Nanobody design against a GCN5-related N-acetyltransferase from Eubacteriales

Target sequence: MEISICKLTIELLDDWLSYFDNDAFSDNDEWCGCYCMCYHWDSELEKKRRWDCDKDCAKFNREQAINFIKSGRMQGYLAYVQGKVVGWCNSNNKKAYNNVNFNFAEEVPDNGEKIKSIVCFSVTPKYRGCGVATALLEYVCKDAKVDGFDLVEAYPFANNENHAYHGPLSMYKKYGFEFCRQIEGCMVCRKIL

Starting nanobody: QVQLVESGGGSVQAGGSLRLSCAASGSTSSIYLIGWFRQAPGKEREGVAALTKKFEVPYYANSVKGRFTVSLDNAKNTVYLQMNSLKPEDTALYYCAALRDPMFSGRFTKNYDYWGQGTQVTVSA

Co-folded model of the target and the binder:
Amino acid sequence: MEISICKLTIELLDDWLSYFDNDAFSDNDEWCGCYCMCYHWDSELEKKRRWDCDKDCAKFNREQAINFIKSGRMQGYLAYVQGKVVGWCNSNNKKAYNNVNFNFAEEVPDNGEKIKSIVCFSVTPKYRGCGVATALLEYVCKDAKVDGFDLVEAYPFANNENHAYHGPLSMYKKYGFEFCRQIEGCMVCRKIL
Amino acid sequence: QVQLVESGGGSVQAGGSLRLSCAASGSTSSIYLIGWFRQAPGKEREGVAALTKKFEVPYYANSVKGRFTVSLDNAKNTVYLQMNSLKPEDTALYYCAALRDPMFSGRFTKNYDYWGQGTQVTVSA
Repeated sequence: MEISICKLTIELLDDWLSYFDNDAFSDNDEWCGCYCMCYHWDSELEKKRRWDCDKDCAKFNREQAINFIKSGRMQGYLAYVQGKVVGWCNSNNKKAYNNVNFNFAEEVPDNGEKIKSIVCFSVTPKYRGCGVATALLEYVCKDAKVDGFDLVEAYPFANNENHAYHGPLSMYKKYGFEFCRQIEGCMVCRKIL
Repeated sequence: QVQLVESGGGSVQAGGSLRLSCAASGSTSSIYLIGWFRQAPGKEREGVAALTKKFEVPYYANSVKGRFTVSLDNAKNTVYLQMNSLKPEDTALYYCAALRDPMFSGRFTKNYDYWGQGTQVTVSA
């Protein structure tokens, strides 16, 4: 099975939307309408967001994801098999995630380094366990080095069951990430490039 | 290792007010969202209100909108639920709960990582 990785561009927006419209989290009712916006909300968008709706929130999320991709505020990588998107990795300069208030992105202080964060992997159910996430991770690290980043940072949870979309700890260990800190099962891992 | 302790429950006449408190201790920087839930006898636990910790953005169930207010005192790590214009149907055991990861929806009880013991609210006609 040949896996191709491409950095997301505006030209690939339709492929990205097709993936999230039809395939991403298709086996998970909670996340099938997320459009990977959960780590991108700022205070103004949080005010417009509704916590009590499933599918109606999907339309709002989709519209915001389009805006974020077009403006470069959401960046990442698509995995292709036979011309079809089968996976996604949400990854950008750590500073792009400054407005997301969750514990693991804020618990390790910066020392002036240029840091690339990986916040999410999504792999269509059919292709899970086929090396898609590892192919994405390898490409992110290589591209981050080319782009002058000092390190890549990731946030696996110790109890992988409900948080596997941050990437499993075993994958990061295999690819040379070192543990930095753990807070309540959330880990911060780094790879120096 | 977040601990949540509710207080402020009690009995009140219809039309009255109560303020519930949820004191958080431990690794409170790990919290993304604090929610209030309630469970009346014979009914399922239901969401009442929630507040994002960093941006302090509140959310309310339609049944309490305009009557209840959720707020945060960061210095005390305490979330309040101000309940005004109380009705007999507000009678329930009230819980606070905390959710760590914004990837999870705050409206599903199964997604919350930490729960308080609950505090009883009784509203008499």

The site combined acidic residues (Glu30, Glu46, Glu106, Glu184) with aromatic ones (Trp31, Tyr39, Trp51, His163, His166), mostly in target loops, and all three CDRs reached it. Numbering is sequential along each chain rather than by an antibody scheme. All structures and binding outcomes here were computed, not measured. Each variant was made from, and compared with, the best design so far, called the parent.

1. The predicted effect of Y32R on affinity was detrimental. In CDR1, Tyr32 had hydrogen-bonded to target Arg49 and rested against Asn101. The variant could not be placed reliably, but a positive charge beside Arg49 was plausibly a poor substitute for the phenol.

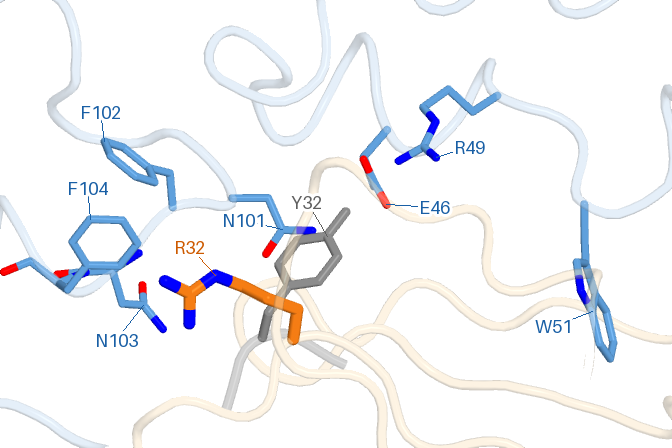
Y32R near target Arg49, Trp51 and Asn101, with the old side chain gray, the new one orange and target residues blue. Only one of the repeated predictions is pictured each time, with dashes for its possible hydrogen bonds; the text goes by what most predictions agree on, which may be fewer bonds.

2. The Y32H/L33F/F55L variant lost much of the parent's predicted strength. Besides replacing Tyr32, it enlarged Leu33, which had grazed target Trp51, and removed the CDR2 ring that lay against target Asp42, Ser43, Glu46 and Asn99. No dependable pose emerged, and the loss could not be assigned to any one change.

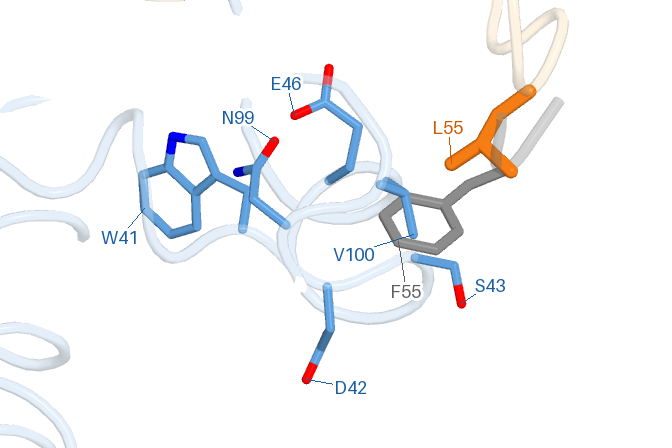
F55L near target Asp42, Ser43, Glu46 and Asn99.

3. For T52K, computed binding decreased. Thr52 in CDR2 had only brushed target Glu46, and the lysine variant's placement was uncertain. Although lysine can pair with glutamate, it may have been too long for this spot, or too near target Arg49.

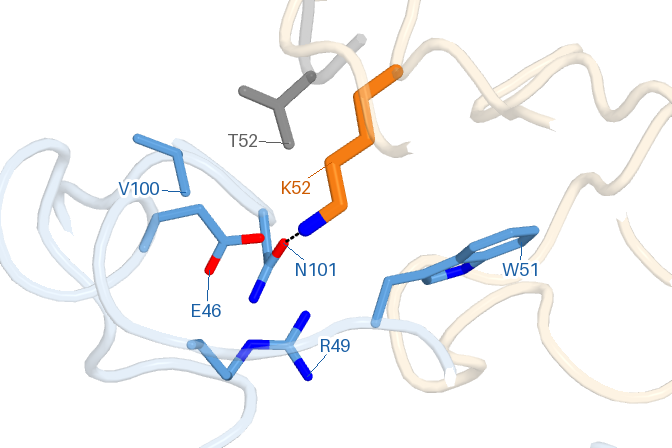
T52K near target Glu46, Arg49 and Trp51.

4. The expected effect of Y32V/F104V on affinity was strongly detrimental. The nanobody's Phe104, in CDR3, had packed against target Trp31, Asn162 and His163. Valine offered less surface at both positions and no hydroxyl for target Arg49, but without a trustworthy pose the two changes could not be separated.

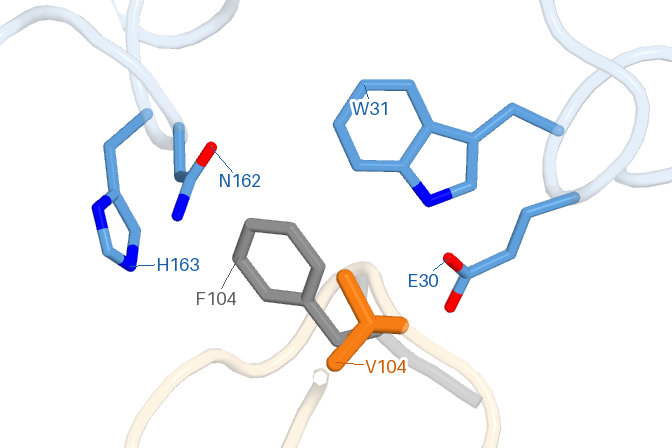
F104V, laid onto the parent's pose, near target Glu30, Trp31, Asn162 and His163.

5. The modelled interaction of S29F/F55K was far weaker than the parent's. Ser29 in CDR1 gave up the hydroxyl that had bonded to target Glu107, while Phe55 became a flexible cation. The variant found no convincing position, so acidic neighbours apparently did not make up for what was removed.

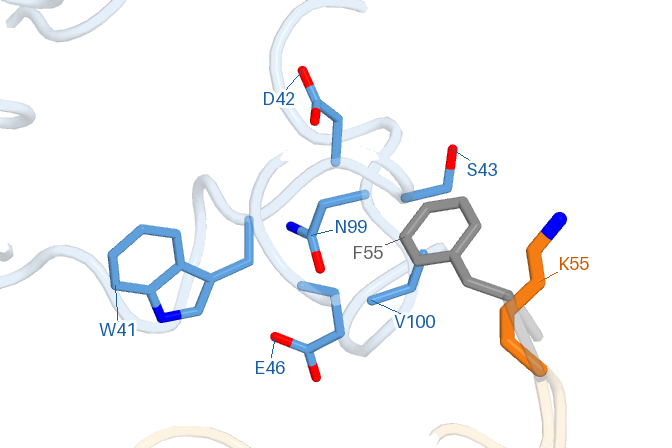
F55K near target Asp42, Ser43, Glu46 and Asn99.

6. Predicted binding fell with Y32F/Y114M. Phe32 lacked the hydrogen bond to target Arg49 and only skimmed Asn101. Met114 in CDR3 made no lasting contact, where the tyrosine had bonded to target Glu184. This suggested that at least one of the hydroxyls mattered.

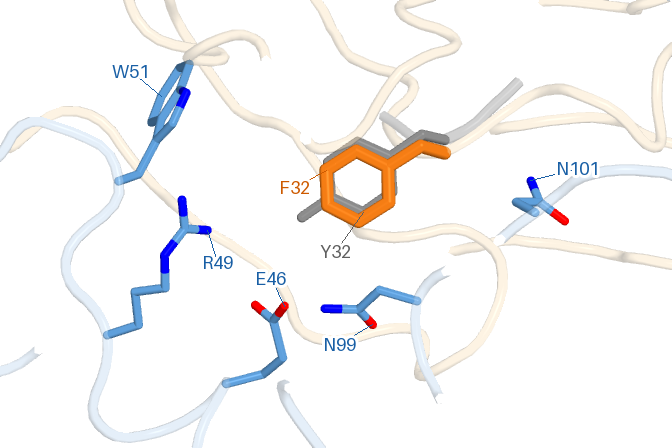
Y32F near target Arg49, Trp51 and Asn101.

7. F104S was expected to have about no effect on affinity, and the parent stayed. Serine traded the ring's packing for faint contact with target Glu30, Cys34 and Cys38. Nanobody Tyr59 and Met103 lost some contacts, while Ser30 gained one with the target's Phe104, and Arg100 with Phe157 and Glu184. The ring thus seemed dispensable, pointing to Y32V as the likelier problem in variant 4.

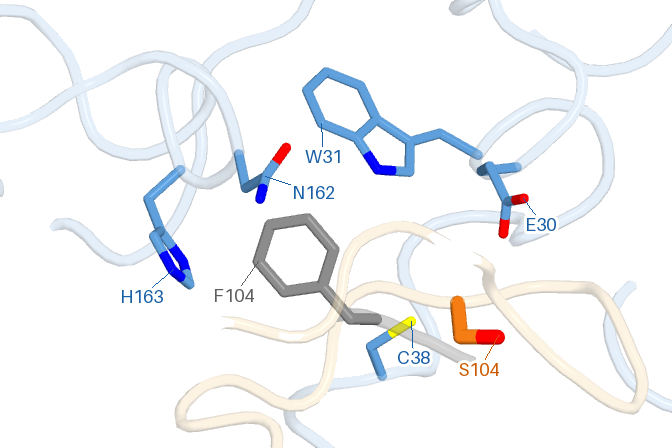
F104S near target Glu30, Trp31, Cys38 and His163.

8. The F55S variant fell far below the parent in predicted strength and had no reliable pose. This change isolated position 55. Serine probably could not cover the target surface from Asp42 to Glu46 and across to Asn99, which favoured a broad ring despite its polarity.

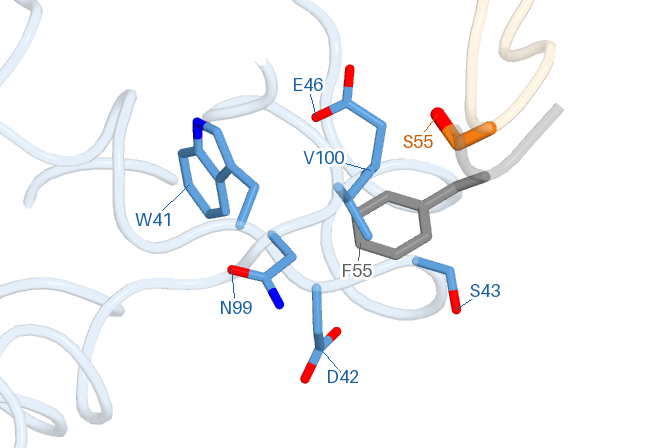
F55S near target Asp42, Ser43, Glu46 and Asn99.

9. With Y32D/R100K, computed binding dropped sharply. Aspartate might have paired with target Arg49, but it lacked tyrosine's reach and flat face. Lysine kept the charge of CDR3's Arg100, which had bonded to the backbone of target Glu184. The pose was too uncertain to show which change hurt.

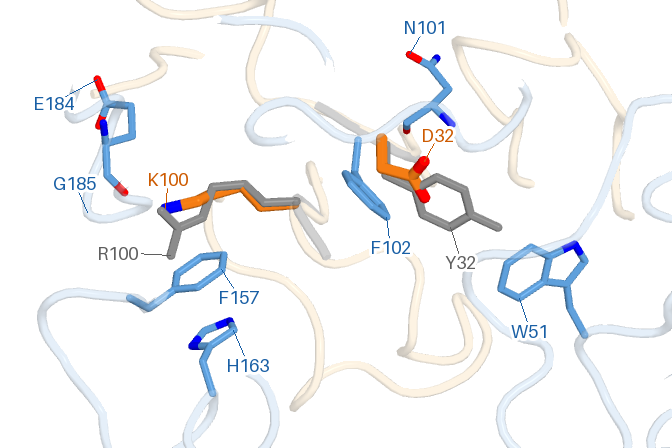
Y32D/R100K, laid onto the parent's pose, near target Trp51, Asn101, Phe157 and Glu184.

10. The predicted effect of R100Y/S105Y on affinity was beneficial, and it became the parent. Tyr100 lost the bond to target Glu184 and only grazed the target's Phe104. Tyr105, also in CDR3, gave up serine's packing and backbone bond with target Glu30 and found no stable partner. The backbone of nanobody Ser30 gained a bond to target Asn103, but the contacts did not readily explain the improvement.

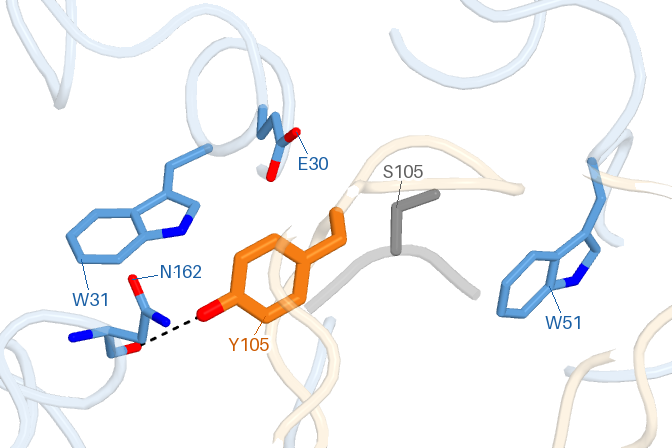
S105Y near target Glu30, Trp31 and Asn162.

11. The T52V/F104P/Y105S variant gained predicted strength and was carried forward. Pro104 packed against target Trp31 and Cys34, where the parent's phenylalanine had by then only skimmed Glu30 and Trp31. Val52 touched target Glu46 more lightly than threonine had, and the restored Ser105 brushed Glu30. Nearby, Pro102 reached target Cys38, Met103 exchanged target Phe25 and Tyr165 for Glu30, and the Asn111 backbone bonded to target Asn162, while Arg107 left Trp51. Proline may have stiffened CDR3 in a useful shape, though no variant tested it alone.

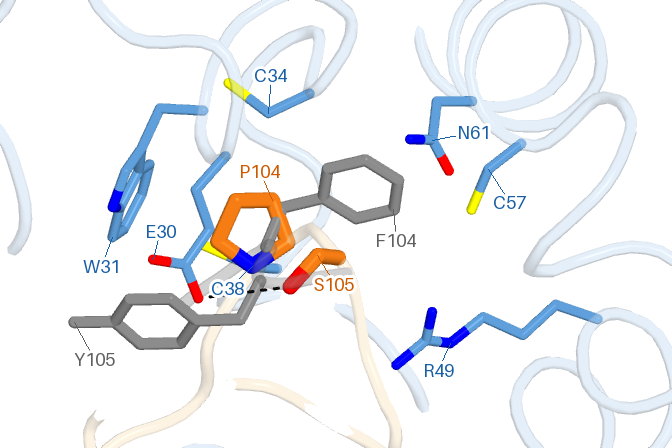
F104P/Y105S near target Glu30, Trp31, Cys34 and Cys38.

12. Modelled binding declined with D101H. Asp101 in CDR3 had nestled among the target's Phe104, Phe157, His163 and His166, hydrogen-bonding to the histidines. His101 kept only packing against His163, and a new bond from Ser105 to the target Glu30 backbone did not compensate. A compact carboxylate probably suited these histidines better than another imidazole.

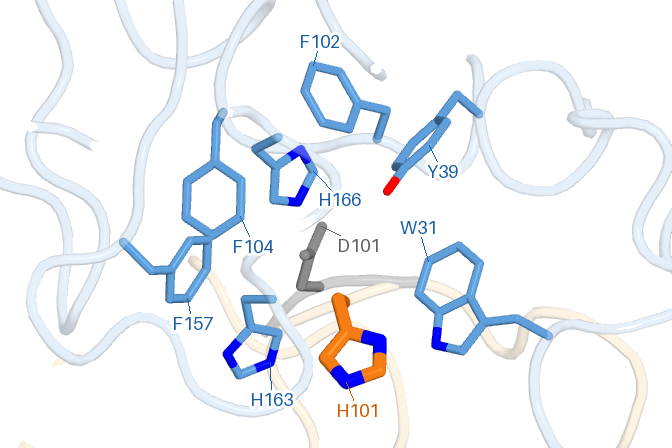
D101H near target Phe104, Phe157, His163 and His166.

13. V57T/L99I/F108L was predicted to be detrimental to affinity. In CDR2, the more polar Thr57 kept valine's contact with target Glu46 but lost Lys47. In CDR3, Ile99 lost leucine's faint touch on target His163, and Leu108 grazed Trp51 where phenylalanine had no lasting partner. Arg107 gained a bond to the target Asp29 backbone, but Met103 left target Trp31 and Asn111 lost its bond to Asn162. Several small losses may have added up.

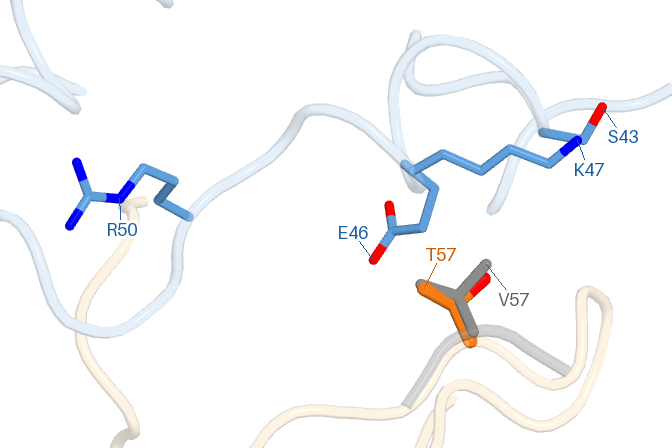
V57T near target Ser43, Glu46 and Lys47.

14. The R107K variant roughly kept the parent's predicted strength and was not adopted. Arginine's salt bridge from CDR3 to target Asp54 gave way to a glancing contact with Trp51, suggesting that this bridge contributed little.

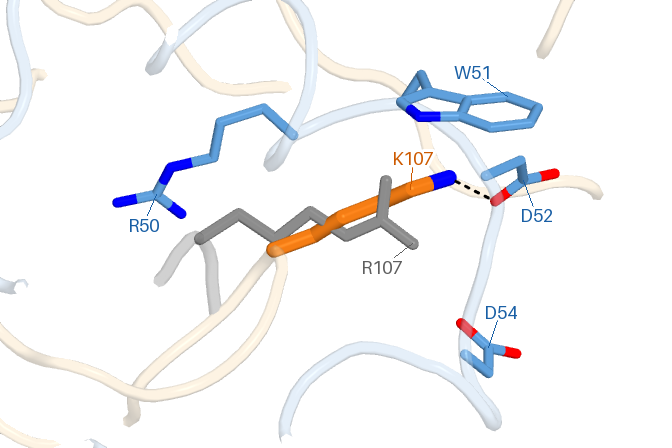
R107K near target Trp51, Asp52 and Asp54.

15. For F55H, expected binding went down. Histidine still met target Asp42 and Ser43 but lost Glu46, Asn99, Val100 and Asn101, and nanobody Met103 slipped off target Trp31. The smaller, more polar ring apparently covered too little of the patch.

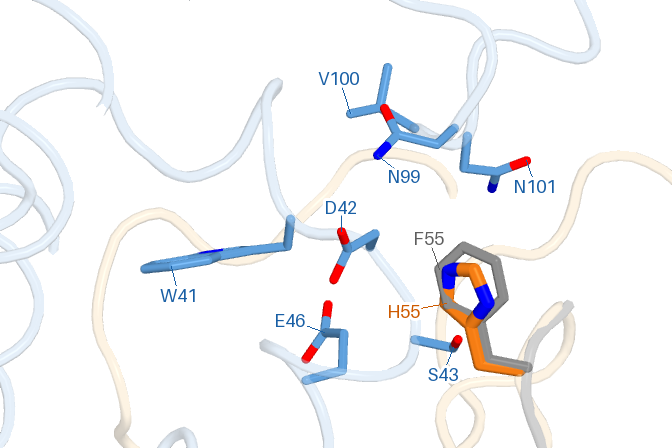
F55H near target Asp42, Ser43, Glu46 and Asn99 to Asn101.

16. The computed effect of G106W on affinity was beneficial, and it was kept. Gly106 in CDR3 had only approached target Arg49, whereas tryptophan packed against target Trp51, as Tyr32 now did too. Nanobody Phe108 gained packing and Lys110 a salt bridge with target Glu30, while Met103 and Thr109 lost that residue and Pro104 lost Cys34. The indole probably helped by covering aromatic surface that glycine had left open.

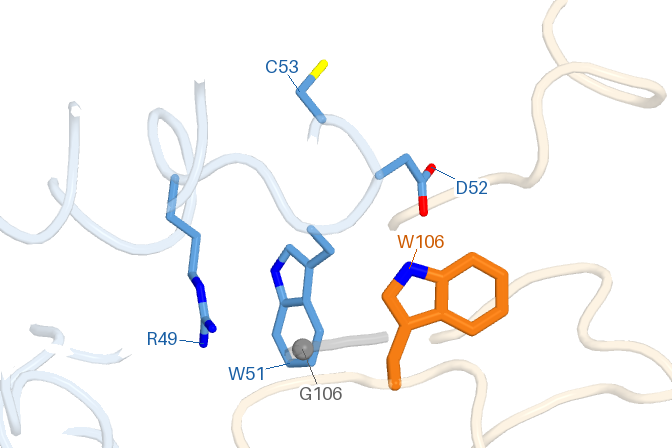
G106W near target Arg49, Trp51 and Asp52.

Variant 16 was the best design overall, carrying T52V/R100Y/F104P/G106W. It was predicted to bind far better than the start, and its interface was modelled with confidence.

Final nanobody: QVQLVESGGGSVQAGGSLRLSCAASGSTSSIYLIGWFRQAPGKEREGVAALVKKFEVPYYANSVKGRFTVSLDNAKNTVYLQMNSLKPEDTALYYCAALYDPMPSWRFTKNYDYWGQGTQVTVSA

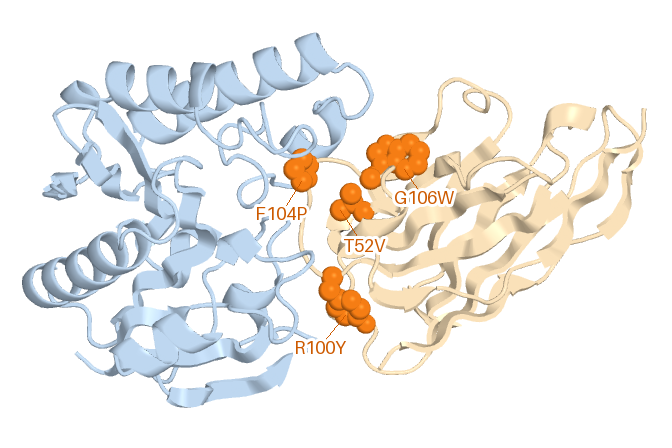
The final complex, with the target pale blue, the nanobody pale orange and the side chains that differ from the start as orange spheres.

For this target, the predictions favoured three nanobody anchors: phenylalanine at 55 across target Asp42, Ser43 and Glu46, tyrosine at 32 beside target Arg49 and Asn101, and aspartate at 101 against target His163 and His166. They also favoured tryptophan at 106 on target Trp51, which Leu33 and Tyr59 helped surround. Proline at 104 against target Trp31, tyrosine at 100, valine at 52 and 57, and tyrosine at 114 facing target Glu184 belonged to the best design, but their support came only from combined changes. The ring at 104 and the salt bridge from 107 appeared expendable. The predictions argued against a smaller or more polar side chain at 55, replacing Tyr32, histidine at 101 and lysine at 52. Acidic as the site was, no variant that added a positive charge improved predicted binding.